Biochemist: The binder covers several strands of a Pseudomonas RNase H family protein, along with neighboring loops and part of a helix.

The target is: MNIENVTVFTDASFCPETKSAGGAFWARGDVERLSSSFPIHGIRQAHEAEIVTACKAILQMGDDEKIGALLRLGSRIRLVLVVDCLAVQDAFEGRMRGMAGIIKSHIDQVEALRNQHGFFLKINHVKAHKGTGSPRQWVNNWCDKEAKRQMREQRAQAVRS

The starting minibinder is: HPGDEPVLTEEELAAMTLAELEARLQRLVAQYRRIGRNIQSDDDFERYLNTHGAMAMVLSAIDKLQ

Predicted complex (target, then binder):
């Protein structure tokens, strides 16, 4: 069976002092591309930012004209979620106890999308690499920079409020 | 790997024309499909993710020209 992959890298940034957070992702199929970043509200811990980012990335991919069309092909499609945070994998695989309502809500929305379209989800945990700038690391760095920008913008607004 | 595109830096990509970047992107797409159809090992998967990254870098360079 030929499984086609749709791959997404995610990263989040969280400021514990202000609870400000941002997330970013870069996703692609063979030729399709989608990248974005966004603020995250209503979370209290760094790993929550990582989980919400992964969920928002998948949901935005589902809403995209091109990537979403791939996901609607269902059982021929494997969505590969590349993360460096084990909590993301734990949340999707039912190993997280005491999940906050906002986190559960995001997970439930992703599960509803998966049930609707039937694509597979594979979560790949990769260790953070701090060495030379490999092309994979370029994507991680892009996501980190965008997530930090979003968090810092939110933090600046909160200080003025 | 002998059939894989060479890794290029951001500086090297910035020096390329739009036509050169588009040609490289097409070769990277072919590489991505070829590796993705036959992921057998962790090394194959690493090559796959690095090809994803290389395409992202080319797209970024193209965006900067436009």
């Amino acid at each position: 069976m030929n499984i086609e992959n749709v791959t997404v890298f995610t990263d989040a940034s969280f400021c514990p002092e202000t609870k400000s957070a941002g997330g970013a992702f870069w996703a692609r199929g063979d030729v399709e591309r989608l990248s974005s970043s966004f603020p995250i509200h209503g979370i209290r811990q760094a790993h929550e930012a990582e989980i919400v980012t992964a969920c928002k990335a998948i949901l935005q991919m589902g809403d995209d004209e091109k990537i979403g069309a791939l996901l609607r092909l269902g059982s021929r499609i494997r969505l590969v979620l590349v993360v460096d945070c084990l909590a993301v994998q734990d949340a999707f695989e039912g190993r997280m106890r005491g999940m906050a309502g906002i986190i559960k809500s995001h997970i439930d929305q992703v599960e509803a999308l998966r049930n609707q379209h039937g694509f597979f989800l594979k979560i790949n945990h990769v260790k953070a690499h701090k060495g030379t700038g490999s092309p994979r690391q370029w994507v991680n760095n892009w996501c980190d920079k965008e997530a930090k920008r979003q968090m810092r913008e939110q933090r600046a607004q909160a200080v003025r409020s | 790997h002998p059939g894989d595109e060479p890794v290029l830096t951001e500086e090297e990509l910035a020096a390329m024309t739009l036509a050169e970047l588009e040609a490289r992107l097409q070769r990277l797409v072919a590489q991505y499909r070829r590796i993705g159809r036959n992921i057998q090992s962790d090394d194959d998967f690493e090559r796959y993710l690095n090809t994803h990254g290389a395409m992202a870098m080319v797209l970024s360079a193209i965006d900067k020209l436009q």

Structural biologist: Every structure and binding outcome here is computed by a predictive model, and none is measured.

Biochemist: What does N50E+H52Y do in the binder's third helix?

Structural biologist: Asn50 hydrogen-bonds to the target's Arg136 backbone, and His52 rests against target Thr7, Phe9, Trp26 and Arg28. The variant is a poorer predicted binder. Tyr52 adds backbone hydrogen bonds, but Glu50 switches to target Ser134. Losing the Arg136 bond may outweigh the gains.

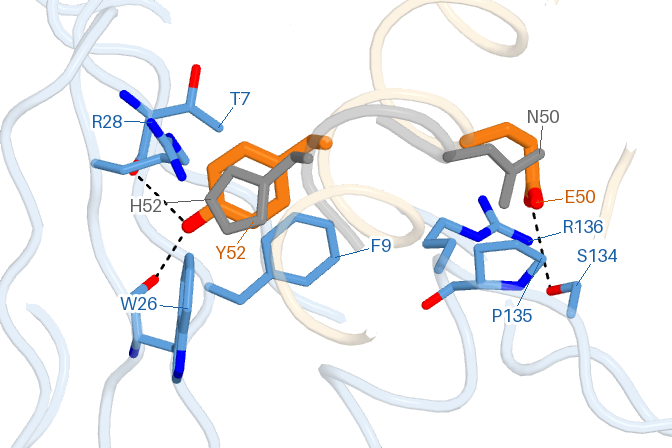
N50E+H52Y near target Thr7, Trp26, Ser134 and Arg136, with old side chains gray, new ones orange and target residues blue. Dashes in these pictures mark polar contacts in a single prediction; only those that persist from model to model count as bonds in the text.

Biochemist: And E10L+A54R?

Structural biologist: Glu10, in the first helix, hydrogen-bonds to target Trp138, while Ala54 touches target Pro135. By the model, this variant is far less likely to bind. No reliable arrangement emerges, so a lost bond or crowding by arginine is only a guess.

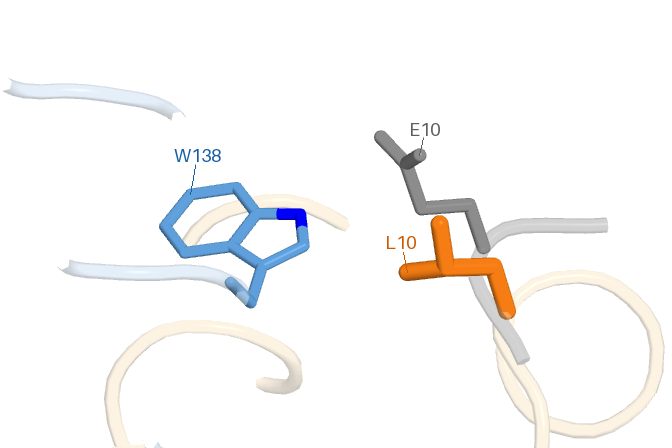
E10L beside target Trp138.

Biochemist: What about V29T+I35L, in the second helix?

Structural biologist: Val29 touches target Val31, and Ile35 has no consistent partner. This is expected to be a stronger binder and becomes the parent, the design that later replacements build on. Thr29 only grazes target Asp30 and Leu35 makes no lasting contact, so the contacts leave the gain unexplained.

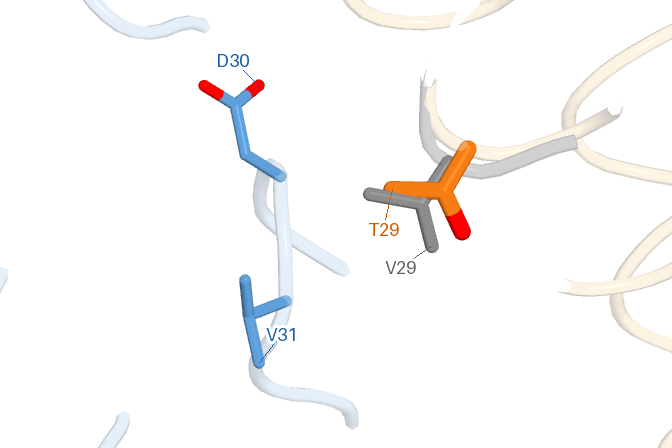
V29T near target Asp30 and Val31.

Biochemist: How does F45Y+D63E compare?

Structural biologist: Phe45 lies against target strand residues Val80, Asn124 and Val126, and Asp63 brushes target Arg33. The result is a poorer predicted binder. Tyr45 moves to target Lys122, and Glu63 finds no stable partner. The added hydroxyl may suit that largely nonpolar patch badly.

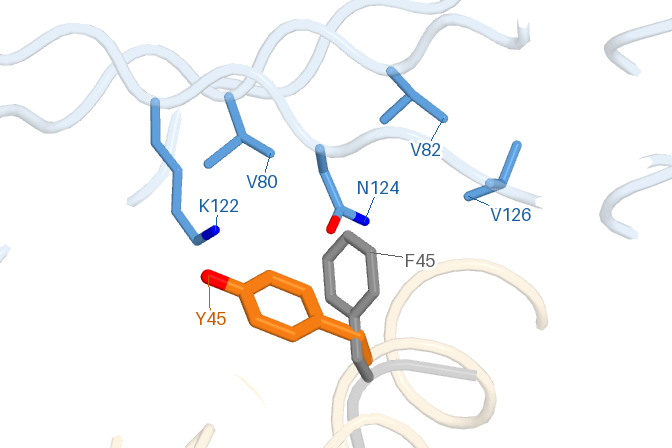
F45Y among target Val80, Lys122, Asn124 and Val126.

Biochemist: What happens with E10W+Y32S?

Structural biologist: Glu10 bonds to target Trp138, and Tyr32 leans on target Arg28 and Asp30. A much weaker binder is expected. Trp10 touches Trp138 without the hydrogen bond, and little Ser32 scarcely reaches Asp30. Either loss could matter.

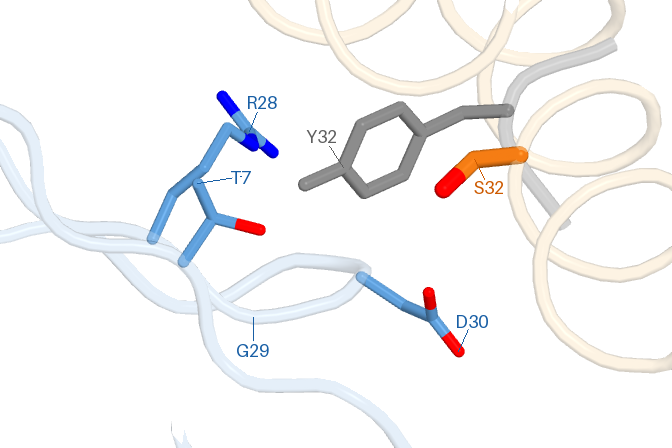
Y32S near target Arg28 and Asp30.

Biochemist: And N50Y+L59F?

Structural biologist: Asn50 holds the target's Arg136 backbone, while Leu59 contacts target Trp26 and Arg33. The model makes this variant far less likely to bind. Tyr50 lies along target Ser134 to Arg136 without the backbone bond, and Phe59 loses Trp26. Extra bulk apparently cannot replace those interactions.

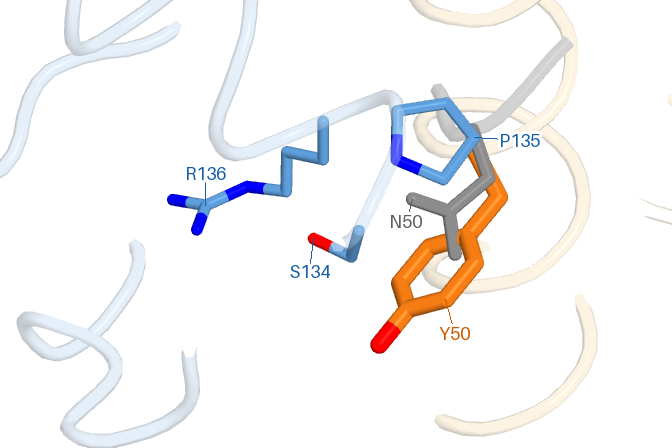
N50Y beside target Ser134, Pro135 and Arg136.

Biochemist: What of I39P+Y48W?

Structural biologist: Ile39, in a binder loop, has no regular contact, and Tyr48 skims target Asn5 and Thr7. This is a much poorer predicted binder. Pro39 grazes target Arg78, and Trp48 meets target Asn5 and Val80. Those contacts do not explain it, though proline might strain the loop.

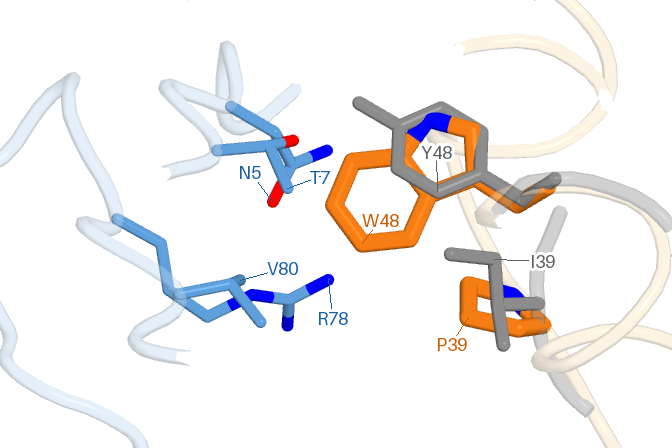
I39P+Y48W near target Asn5, Arg78 and Val80.

Biochemist: How about N50K+H52D?

Structural biologist: In this parent, Asn50 and His52 both bond to target backbone, at Arg136 and Thr7 respectively. The variant is expected to be a far weaker binder. Lys50 hardly touches the target, and Asp52 bonds to Thr7 but loses target Trp26. Lysine may also be unwelcome beside positively charged Arg136.

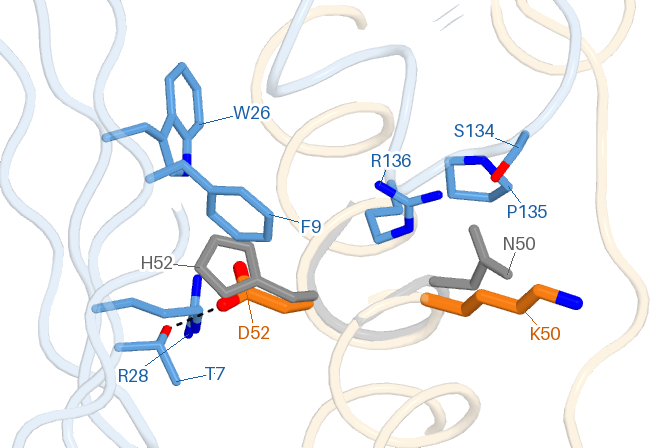
N50K+H52D near target Thr7, Trp26 and Arg136.

Biochemist: And E46K+L49F?

Structural biologist: Glu46 forms a salt bridge with target Arg136, and Leu49 nestles among target Phe9, Val82 and Arg136. Binding is much less likely, by the model. Phe49 keeps those neighbors and adds target Thr7, but Lys46 loses the bridge. Charge reversal is a plausible cause, although the larger ring could contribute.

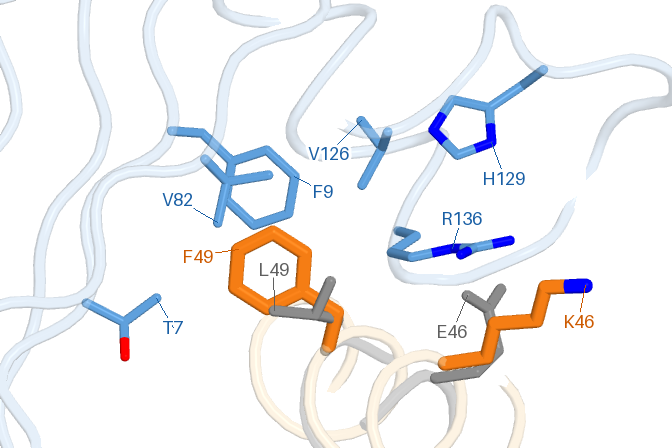
E46K+L49F among target Phe9, Val82 and Arg136.

Biochemist: What does R33M+N50Y do?

Structural biologist: The binder's Arg33 pairs with target Asp30, and Asn50 bonds to the target's Arg136 backbone. It gives a far poorer predicted binder. Met33 and Tyr50 still touch those partners, but the salt bridge and hydrogen bond are gone, suggesting that touch alone is insufficient.

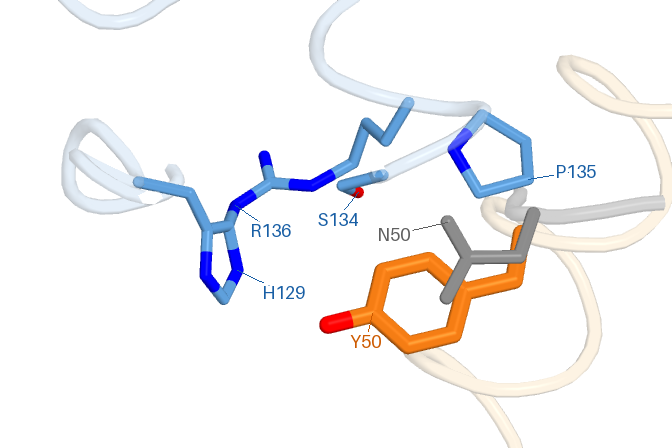
N50Y near target Pro135 and Arg136.

Biochemist: What about L59D+S60E, late in the third helix?

Structural biologist: Leu59 sits against target Trp26 and Arg33, and Ser60 against target Trp138. This variant is expected to be a much stronger binder and becomes the parent. Asp59 forms salt bridges with target Arg28 and Arg33, while Glu60 stays on Trp138. Matching the two positive charges probably helps, though neither replacement is tested alone.

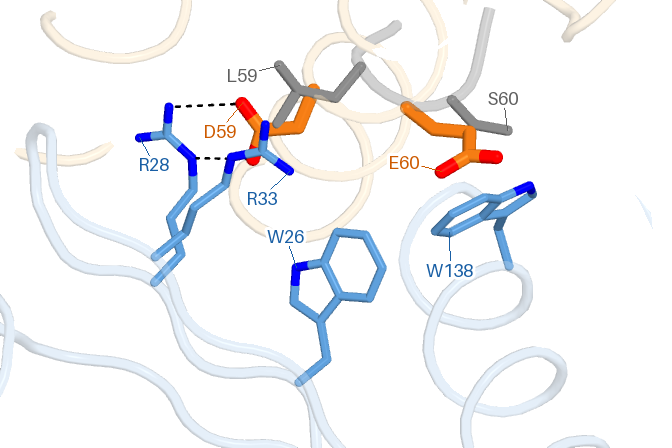
L59D+S60E among target Trp26, Arg28, Arg33 and Trp138.

Biochemist: And E46W+D63Q?

Structural biologist: Glu46 and Asp63 make salt bridges with target Arg136 and Arg33 respectively. The model finds this less likely to bind. Trp46 lies against target Val126 and Arg136, and Gln63 hydrogen-bonds to target Arg33. Giving up two charge pairs is the likely cost.

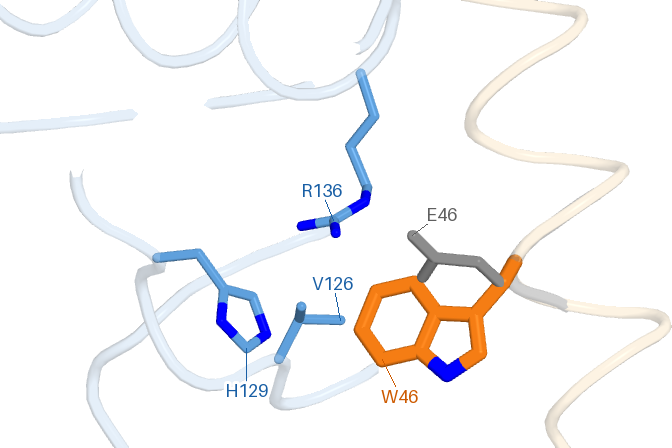
E46W near target Val126 and Arg136.

Biochemist: How does Y32W+L49V fare?

Structural biologist: Tyr32 now hydrogen-bonds to target Thr7 and the backbone of target Asn5 and Arg28. Leu49 touches target Phe9, Val82 and Arg136. The variant is a much poorer predicted binder. Trp32 makes contact without those bonds, and Val49 loses Val82. The missing tyrosine hydroxyl may be important.

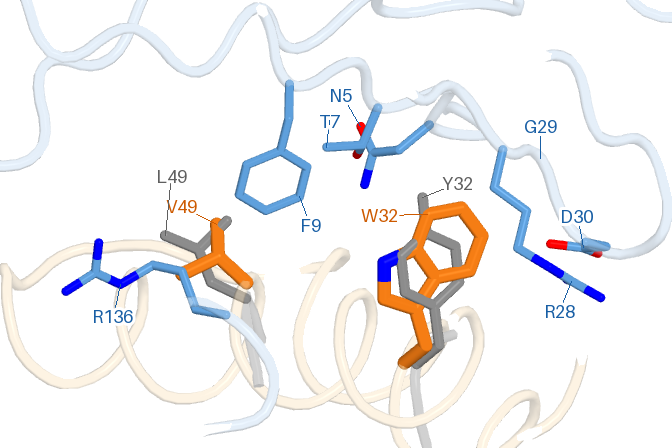
Y32W+L49V near target Asn5, Thr7, Phe9 and Arg28.

Biochemist: What about Y48E+L49M?

Structural biologist: Tyr48 hydrogen-bonds to target Thr7, next to Leu49 in its mostly nonpolar site. A far weaker binder is expected. Glu48 bonds to target Asn5 instead, and Met49 adds target Val126. Binder Phe45, Glu46 and Asn50 each lose some packing, so the helix may sit less snugly.

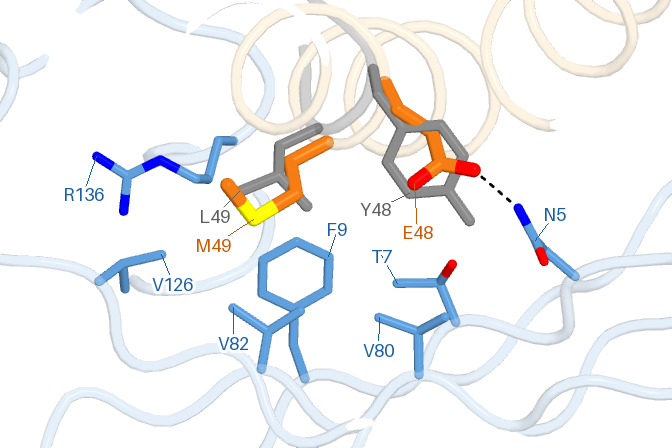
Y48E+L49M among target Asn5, Thr7, Phe9 and Val126.

Biochemist: And T29K+D59E?

Structural biologist: Thr29 touches target Asp30, and Asp59 bridges target Arg28 and Arg33. By the model, the variant is far less likely to bind. Lys29 shifts to target Val31, Glu59 keeps a salt bridge only with Arg28, and binder Tyr32 loses target Asn5. The longer acid may fit poorly between the arginines, though lysine could share the blame.

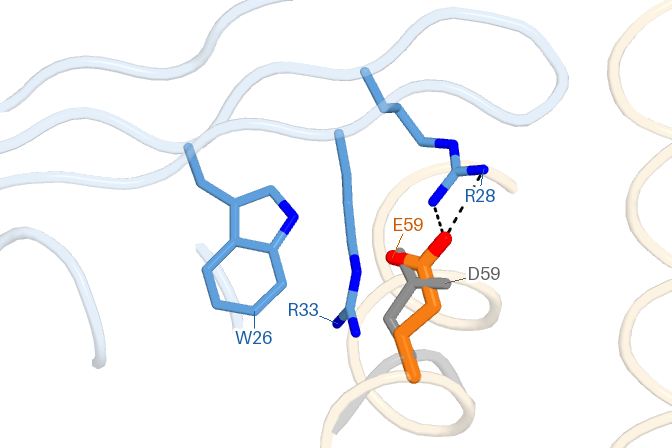
D59E near target Trp26, Arg28 and Arg33.

Biochemist: What happens with R33N+E46D?

Structural biologist: Binder Arg33 pairs with target Asp30, and Glu46 with target Arg136. This is expected to be a weaker binder. Asn33 offers only a hydrogen bond, while Asp46 keeps its bridge but loses the packing. Both side chains may be too short, and one also lacks the charge.

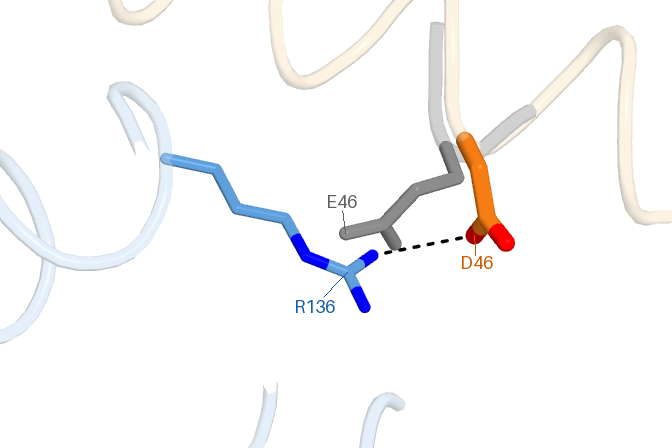
E46D beside target Arg136.

Biochemist: And L25T+L49I?

Structural biologist: Leu25, in the second helix, grazes target Arg28, and Leu49 contacts target Phe9, Val82 and Arg136. The variant is about as likely to bind, by the model, so the parent stays. Thr25 still grazes Arg28, and Ile49 loses Val82, which suggests that contact is dispensable.

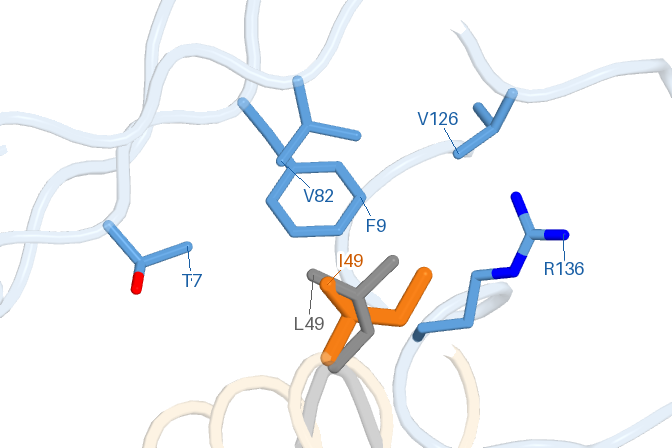
L49I among target Phe9, Val82 and Arg136.

Biochemist: Which design is best overall?

Structural biologist: The one carrying V29T+I35L and L59D+S60E, a far better predicted binder than the start, with a confidently modelled interface.

Its sequence is: HPGDEPVLTEEELAAMTLAELEARLQRLTAQYRRLGRNIQSDDDFERYLNTHGAMAMVDEAIDKLQ

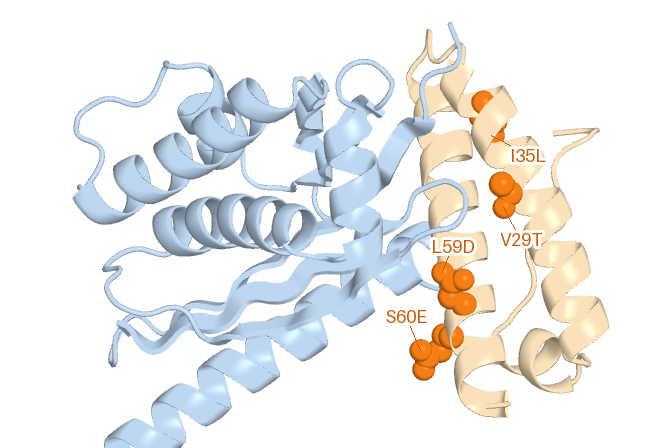
The final complex, with the target pale blue, the binder pale orange and side chains that differ from the start as orange spheres.

Biochemist: So what does this target want from a binder?

Structural biologist: The predictions favor acids facing its arginines: binder Asp59 between target Arg28 and Arg33, Asp63 by target Arg33, and Glu46 by target Arg136. The binder's own Arg33 answers target Asp30. They also favor well-placed hydrogen bonds, from Asn50 to the target's Arg136 backbone, Tyr32 and Tyr48 to its strands, and Glu10 to its Trp138, where binder Glu60 also rests.

For packing, they favor Phe45 on target Val80, with His52 and either leucine or isoleucine at binder position 49 against target Phe9. They argue against removing or reversing the paired charges, and against trading hydrogen bonds for bulk. Since the replacements all come in pairs, each single-position preference remains an inference.